Scientist: The target is an anti-sigma factor antagonist from Comamonadaceae, possibly just one domain of it: MILEQLVRDDVVILKIKGRVDSTNSSEIERAALELIDAGNKRFIFDLSSMDYISSAGLRVILLTGKKLRACKGKMVLMEMREMVKDVFEMSGFLSLFAAAESLDEALKLV

The starting binder is a nanobody, numbered sequentially rather than by an antibody scheme: DVQLQASGGGSVQAGGSLRLSCVASQNISIFFLLGWYRQVPGSQRERVALIAEDRTKYAGSVEGRFTISRDNAKNSIYLQMNNLKPEDSAVYYCRAAGDGYYWGQGTQVTVSS

Folding the sequences together gives this model.
């Protein structure tokens, strides 16, 4: 798993590449919490290079989204691949958090 | 090593029914998501039906006609397909998400008008 982060104009973009499971999901949690603690409230998860997410990975992203909602922030999931999208959809995530098909769309929603 | 074996395809006339089965080589309780997909040659695979422990979802084109179900004791999932239409003709694949994402081999469904 590779985690890249970019902050532009008060929007955080977290790009997650490869597989997310219980062995590496805490890295995402730690990075997100540090950015939230620094005052960032508008998050985009770029999932265009994510091949796999486990139940542990889903929980970390859910907790991040719930923390953002508690502080009036926003979280958008961007460019999910087909099977990853099915996993997020069936977990109930997409009823709680917006999804986007492009960066331009995600920037309008965050 | 996860193996998924789909079966139950065949030829039927429009308005007919078929039931597809997918048997896993391992206890299907290790999968947090299972489903059925279909593909016509030259097209992308499309989602047909998904099942998790507490919910199901269907493609709009099959909702009300198809039913996904699971039987943990038989390590199987099923797709009951009723009121079949020619546009339902495709190779049907089962899929599972556990410690990875796995495909079954396909089973052909052919619906004649």
């Amino acid at each position: 798993m590779i985690l890249e982060q970019l902050v532009r104009d008060d929007v955080v973009i977290l790009k997650i590449k490869g597989r997310v499971d219980s062995t590496n999901s805490s890295e995402i949690e730690r990075a997100a919490l540090e950015l939230i603690d620094a005052g960032n409230k508008r998050f985009i998860f770029d999932l265009s290079s994510m091949d796999y997410i486990s139940s542990a990975g889903l929980r970390v992203i859910l907790l991040t989204g719930k923390k953002l909602r508690a502080c009036k922030g926003k979280m958008v999931l961007m460019e999910m691949r087909e099977m990853v999208k099915d996993v997020f959809e069936m977990s109930g995530f997409l009823s709680l958090f917006a999804a986007a098909e492009s960066l331009d769309e995600a920037l309008k929603l965050v | 090593d996860v193996q998924l074996q789909a079966s139950g395809g065949g030829s039927v006339q429009a308005g007919g029914s078929l039931r597809l089965s997918c048997v896993a080589s391992q206890n299907i309780s290790i999968f947090f998501l299972l489903g059925w997909y279909r593909q016509v040659p030259g097209s992308q695979r499309e989602r047909v039906a998904l099942i998790a422990e507490d919910r199901t979802k269907y493609a709009g084109s099959v909702e009300g006609r198809f039913t996904i179900s699971r039987d943990n004791a038989k390590n199987s999932i099923y797709l009951q397909m009723n009121n079949l239409k020619p546009e339902d003709s495709a190779v049907y694949y089962c899929r599972a998400a556990g410690d990875g994402y796995y495909w079954g081999q396909g089973t052909q469904v052919t619906v004649s008008s």

What is the site like?

Colleague: On the target's helices, hydrophobic L58, M83, V87 and M90 lie alongside acidic D86 and E89. Loops add R19, D21, S22, Y52, I53 and S54. Every structure here is a model, and every verdict on binding is computed from it rather than measured. Each mutant is compared with the template, the best design so far.

Scientist: What happens with F32L, L50I, K57R and Y101L together?

Colleague: They are predicted to be very harmful. In the template, F32 rests on the target's V87, L50 on its D86 and M90, and K57 forms a salt bridge with its E89. Y101 covers the target's Y52, M83 and V87 and hydrogen-bonds to its I53 backbone. The mutant has no reliable docking position, and no single replacement can be blamed.

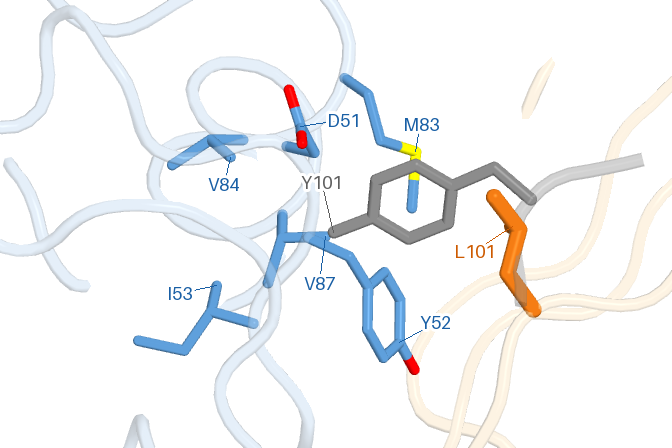
Y101L is shown with the old side chain in gray, the new one in orange, and target residues including Y52, I53, M83 and V87 in blue. The close-ups each come from a single predicted structure, whose polar contacts are dashed; the discussion ignores those that don't recur across predictions.

Scientist: And L50R, in CDR2?

Colleague: That is predicted to diminish binding sharply. Arginine might seem suited to the nearby acids, but no convincing complex emerges. Leucine's compact fit against the target's D86 and M90 probably matters more than added charge.

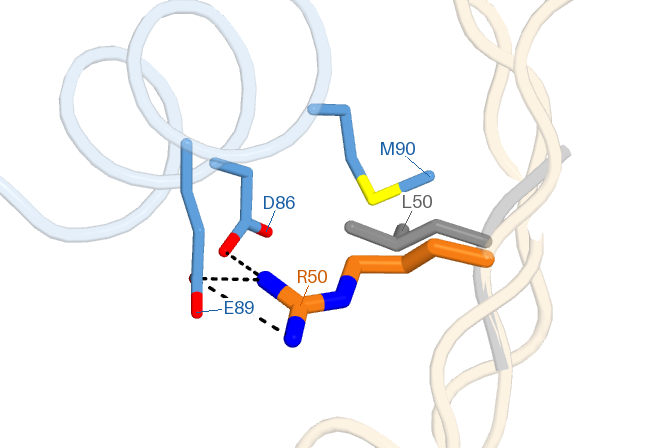
L50R is shown beside target D86, E89 and M90.

Scientist: What about L33S, in CDR1?

Colleague: It is predicted to be strongly deleterious. Leucine lies against the target's D86, V87 and M90, while the serine mutant cannot be placed with confidence. A small polar side chain plausibly leaves that largely greasy patch poorly covered.

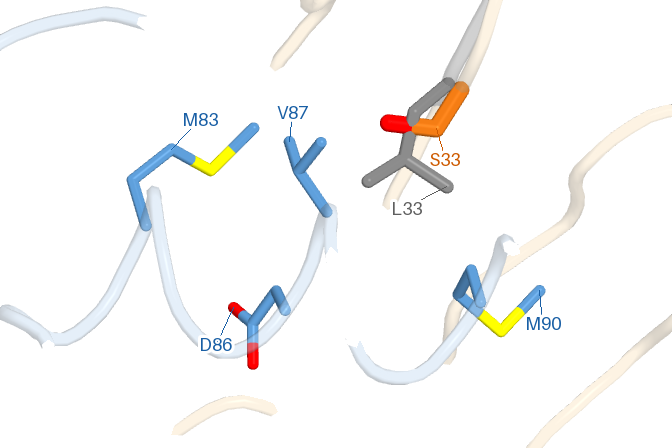
L33S, laid onto the template's pose, is shown with target M83, D86, V87 and M90.

Scientist: How does R95K, in CDR3, fare?

Colleague: It is predicted to be very harmful. Arginine leans on the target's M83, and with lysine the binding mode becomes uncertain. The charge is unchanged, so the broad, flat guanidinium group may matter.

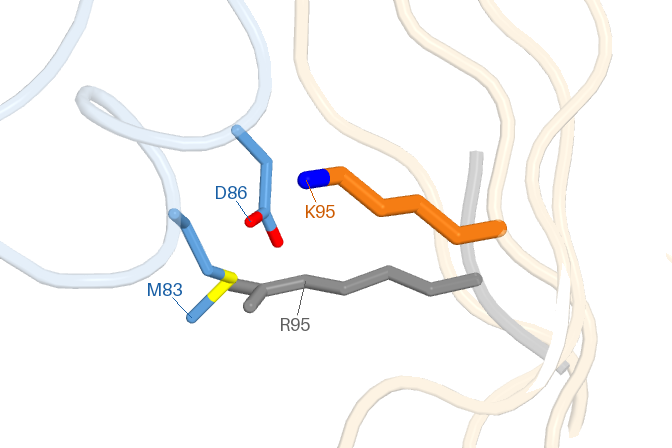
R95K is shown near target M83 and D86.

Scientist: What does A52N do in CDR2?

Colleague: It is predicted to be helpful, and this mutant becomes the template. Alanine only grazes the target's M90. Asparagine packs against it and hydrogen-bonds to its backbone, which likely explains the gain.

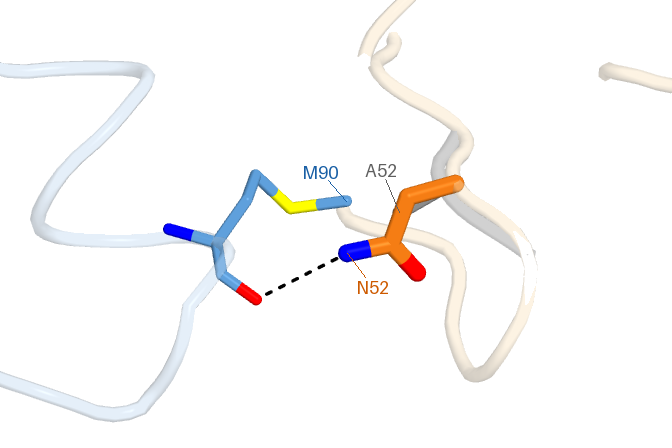
A52N is shown next to target M90.

Scientist: Suppose F32L, G98E, D99Y and Y101L are combined?

Colleague: The combination is predicted to diminish binding greatly, leaving no dependable pose. It alters F32, which touches the target's S54 and V87, removes the Y101 ring, and changes G98 and D99, whose backbones hydrogen-bond to the target's Y52 and R19 respectively. Their separate effects are unknown.

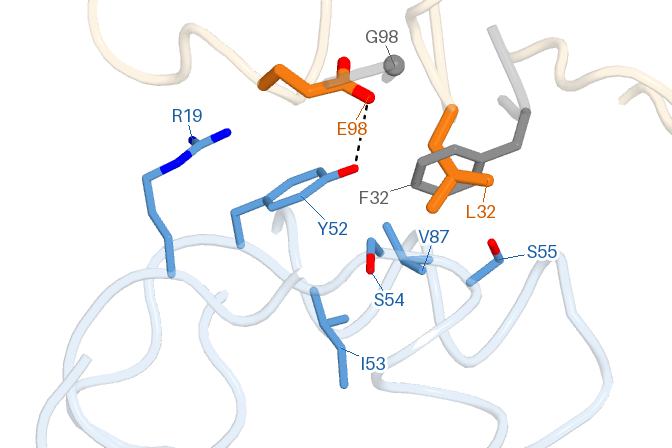
F32L and G98E are shown with target R19, Y52, S54 and V87.

Scientist: And G100D, in CDR3?

Colleague: That is predicted to be neutral, so the template stays. Glycine skims the target's R19 and Y52, whereas aspartate forms a salt bridge with that arginine. Perhaps the pairing only repays the cost of taking water off the charges.

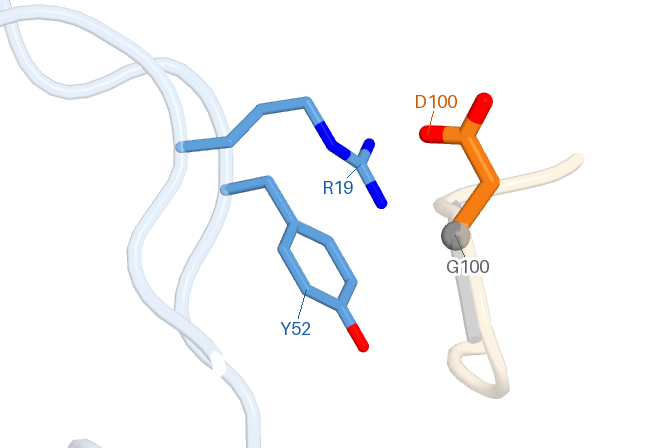
G100D is shown beside target R19 and Y52.

Scientist: What of F32L, K57Y, A97I and Y101Q?

Colleague: Together they are predicted to be severely deleterious. The binder gives up the rings at 32 and 101 and the charge that pairs with the target's E89, and it adds bulk at A97, which brushes the target's M83. No trustworthy complex remains to show which matters most.

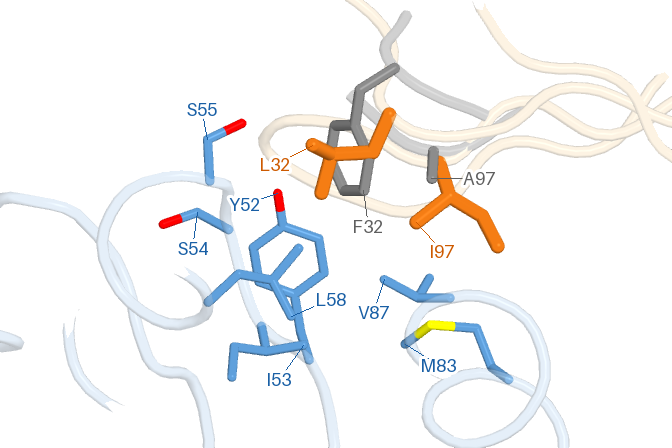
F32L and A97I are shown with target Y52, S54, M83 and V87.

Scientist: How about L33F?

Colleague: It is predicted to be harmful. Phenylalanine meets the same target residues as leucine: M83, D86, V87 and M90. But the binder's F32 trades the target's S54 for M90 and S91, and Y101 loses its hydrogen bond to the target's I53. The larger ring seems to disturb its neighbors.

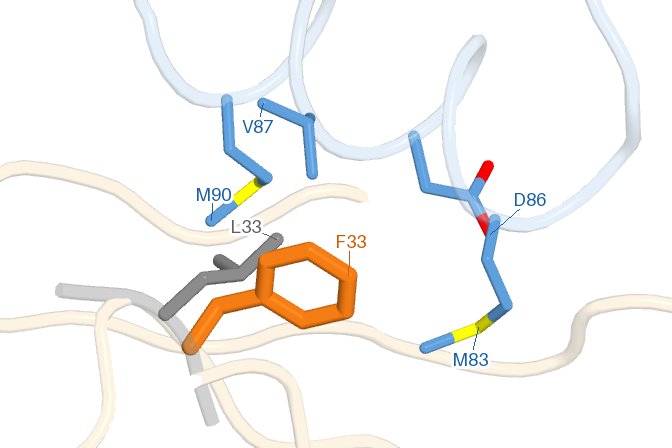
L33F is shown against target M83, D86, V87 and M90.

Scientist: And Y101E alone?

Colleague: That is predicted to diminish binding. Glutamate gains a salt bridge with the target's R19 and still touches its Y52, but gives up its M83, V87 and I53. The pose shifts, and the binder's L33 leaves the target's M83 and D86. The new ion pair apparently cannot make up for the missing ring.

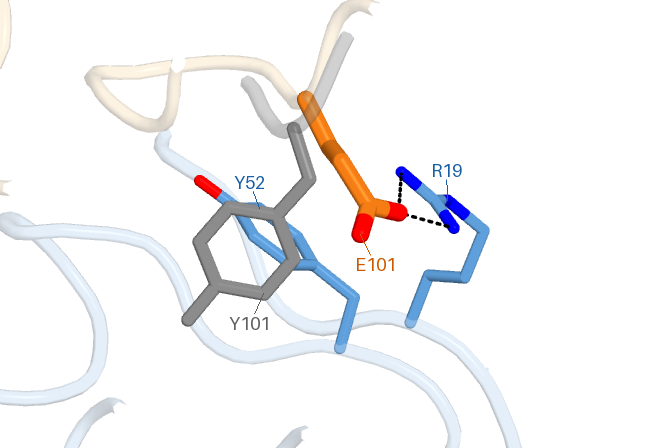
Y101E is shown near target R19 and Y52, with the old binder laid onto the new pose.

Scientist: What does R95Y do?

Colleague: It is predicted to be highly deleterious. In this template, arginine both touches the target's M83 and forms a salt bridge with its E82. Tyrosine keeps only the packing, while the binder's Y37 and W103 take over from L33 on that methionine. The lost bridge may contribute, though the lysine result suggests charge is not the whole story.

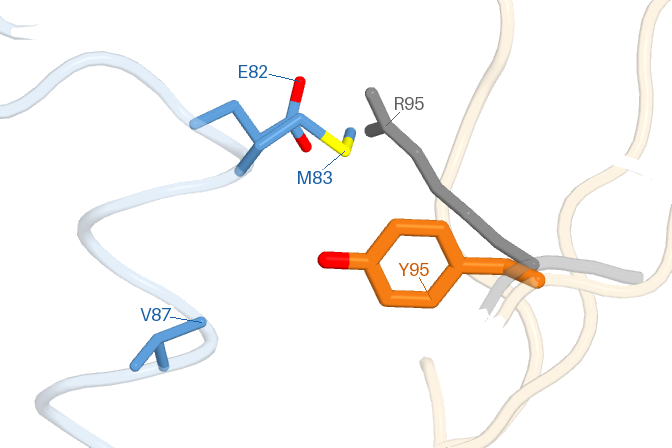
R95Y is shown with target E82, M83 and V87.

Scientist: What if CDR3 takes R95L, G98Q, D99I and Y101W?

Colleague: That is predicted to be very harmful, with no credible docking. Leucine cannot pair with the target's E82, and the other replacements alter the stretch that hydrogen-bonds to its R19, Y52 and I53. Any of them could contribute.

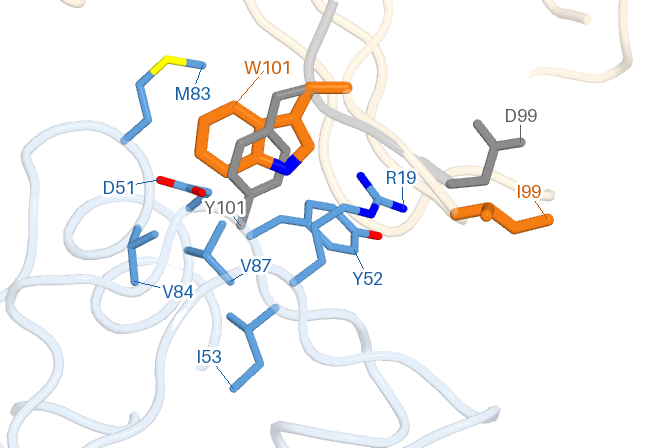
Y101W and D99I are shown with target R19, Y52, I53 and M83.

Scientist: And L33K, R55F, G98V and Y101L?

Colleague: Binding is predicted to diminish steeply, and the placement is unresolved. The mutant puts a charge where L33 meets the target's hydrophobic patch, replaces R55 on the target's M90, stiffens the loop at G98 and removes the Y101 ring. These effects cannot be separated.

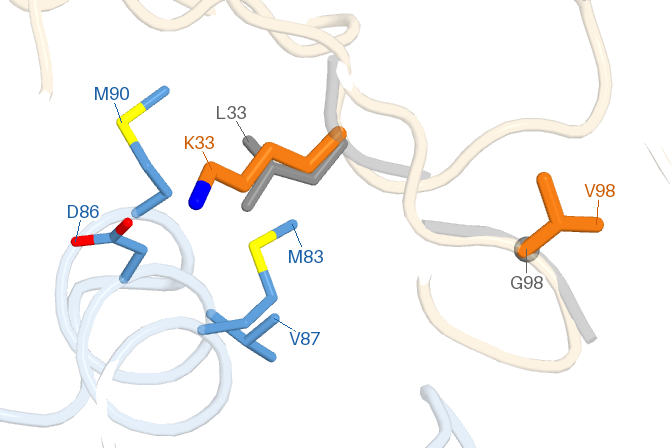
L33K and G98V, laid onto the template's pose, are shown with target M83, D86, V87 and M90.

Scientist: How do D54R, R55L, A97F and Y101E fare?

Colleague: They are predicted to be beneficial, and all four enter the template. The binder's position 54 makes no lasting contact before or after, and L55 touches the target's M90 more lightly than arginine does. Where alanine brushes the target's M83, F97 packs on its Y52 and V87. E101 pairs with its R19. As the pose shifts, K57 gains a salt bridge to the target's D86, while Y37 loses its hydrogen bond there.

Since Y101E alone is predicted to be harmful, F97 may be supplying the aromatic packing that tyrosine gives up. No mutant isolates it, so that is an inference.

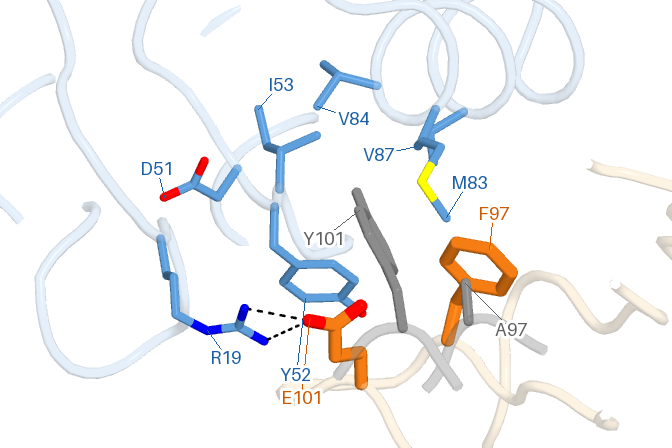
Y101E and A97F are shown with target R19, Y52, M83 and V87.

Scientist: What about D99G?

Colleague: It is predicted to be strongly deleterious. Aspartate now sits near the target's D21, a like charge, but also hydrogen-bonds to its S22 and that residue's backbone. The glycine mutant finds no settled pose, suggesting that those bonds, or a less flexible loop, outweigh the repulsion.

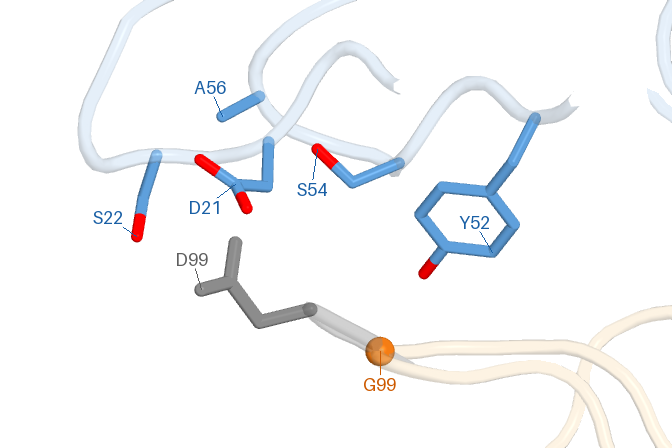
D99G is shown with target D21, S22 and S54.

Scientist: And K57Y by itself?

Colleague: A large drop in binding is predicted. Lysine bridges the target's D86 and E89 and lies along its M90. Tyrosine cannot form those ion pairs, which probably explains why the docking becomes unreliable.

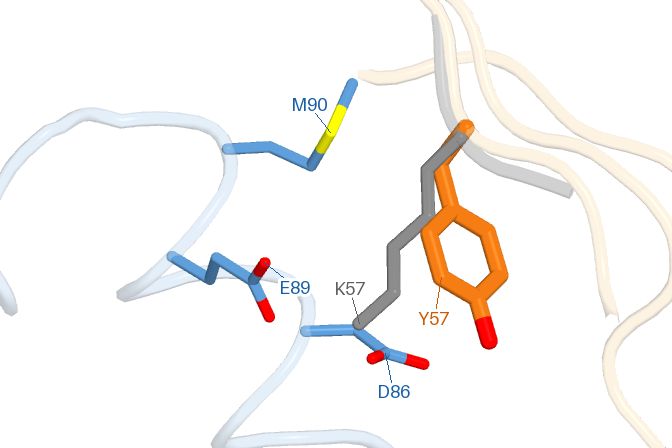
K57Y, laid onto the template's pose, is shown with target D86, E89 and M90.

Scientist: What happens with F32Y, L33G, I51F and T56M?

Colleague: The set is predicted to be harmful. Y32 leaves the target's S54 and reaches its M90 and S91, while G33 loses leucine's hold on its V87 and M90. The binder's position 51 still just grazes that methionine, and 56 no longer does. Y37 regains its bond to the target's D86, but K57 loses its bridge there. The emptied position 33 is a plausible cause, though not an isolated one.

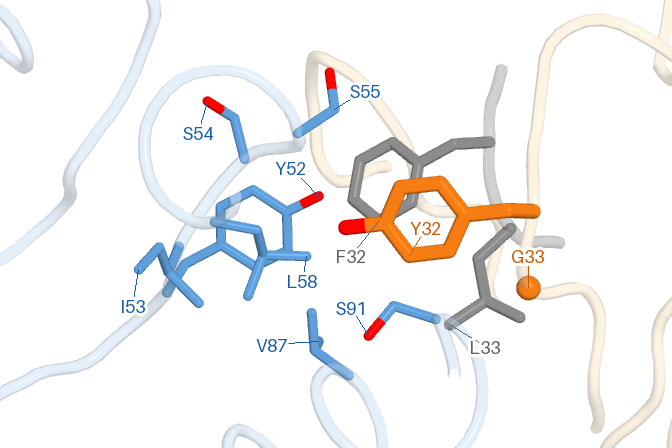
F32Y and L33G are shown with target S54, S55, L58, V87 and S91.

Scientist: And G100H?

Colleague: It is predicted to boost binding, and the template takes it. Histidine keeps glycine's backbone hydrogen bond to the target's Y52 and adds packing on its D21, although E101 packs less on its R19. A polar ring plausibly suits this acidic edge.

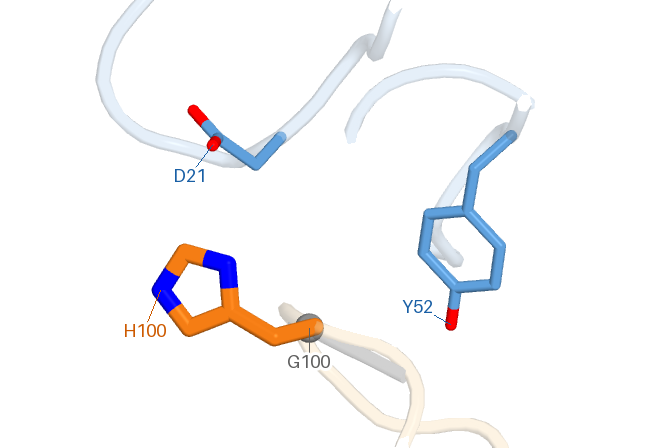
G100H is shown beside target D21 and Y52.

Scientist: Which design is best overall?

Colleague: The one carrying A52N, D54R, R55L, A97F, G100H and Y101E, which has a confidently modelled interface and is predicted to bind far better than the start: DVQLQASGGGSVQAGGSLRLSCVASQNISIFFLLGWYRQVPGSQRERVALINERLTKYAGSVEGRFTISRDNAKNSIYLQMNNLKPEDSAVYYCRAFGDHEYWGQGTQVTVSS

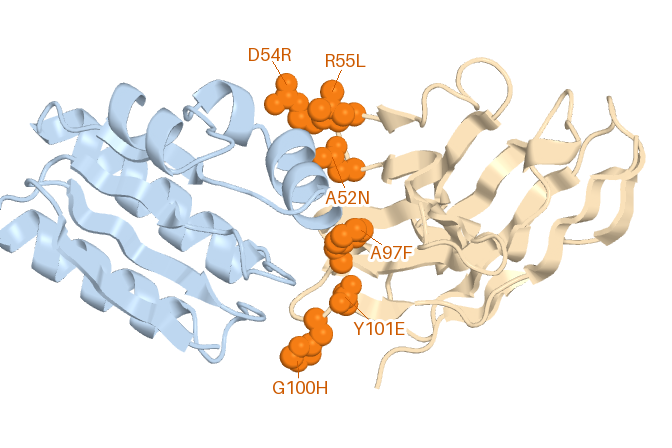
The final complex is shown with the target in pale blue, the binder in pale orange and the side chains that differ from the start as orange spheres.

Scientist: So what does this target want from a binder?

Colleague: The predictions favor well-fitted hydrophobic cover over the target's V87 and M90, from the binder's F32, L33 and L50, with N52 bonding to that methionine's backbone. They favor lysine at 57, with R47, facing the target's D86 and E89. In CDR3 they favor an aromatic ring against the target's Y52 and V87, from Y101 or else from F97 with E101 paired to the target's R19. D99 supplies hydrogen bonds to the target's S22, G98 a backbone bond to its Y52, and H100 packing on its D21.

They disfavor shrinking or enlarging L33, putting arginine at 50, and removing the charge at 57 or the side chain at 99. Replacing R95 is also disfavored, at least in the earlier pose. A new salt bridge alone brings no predicted gain here, especially when it costs aromatic packing.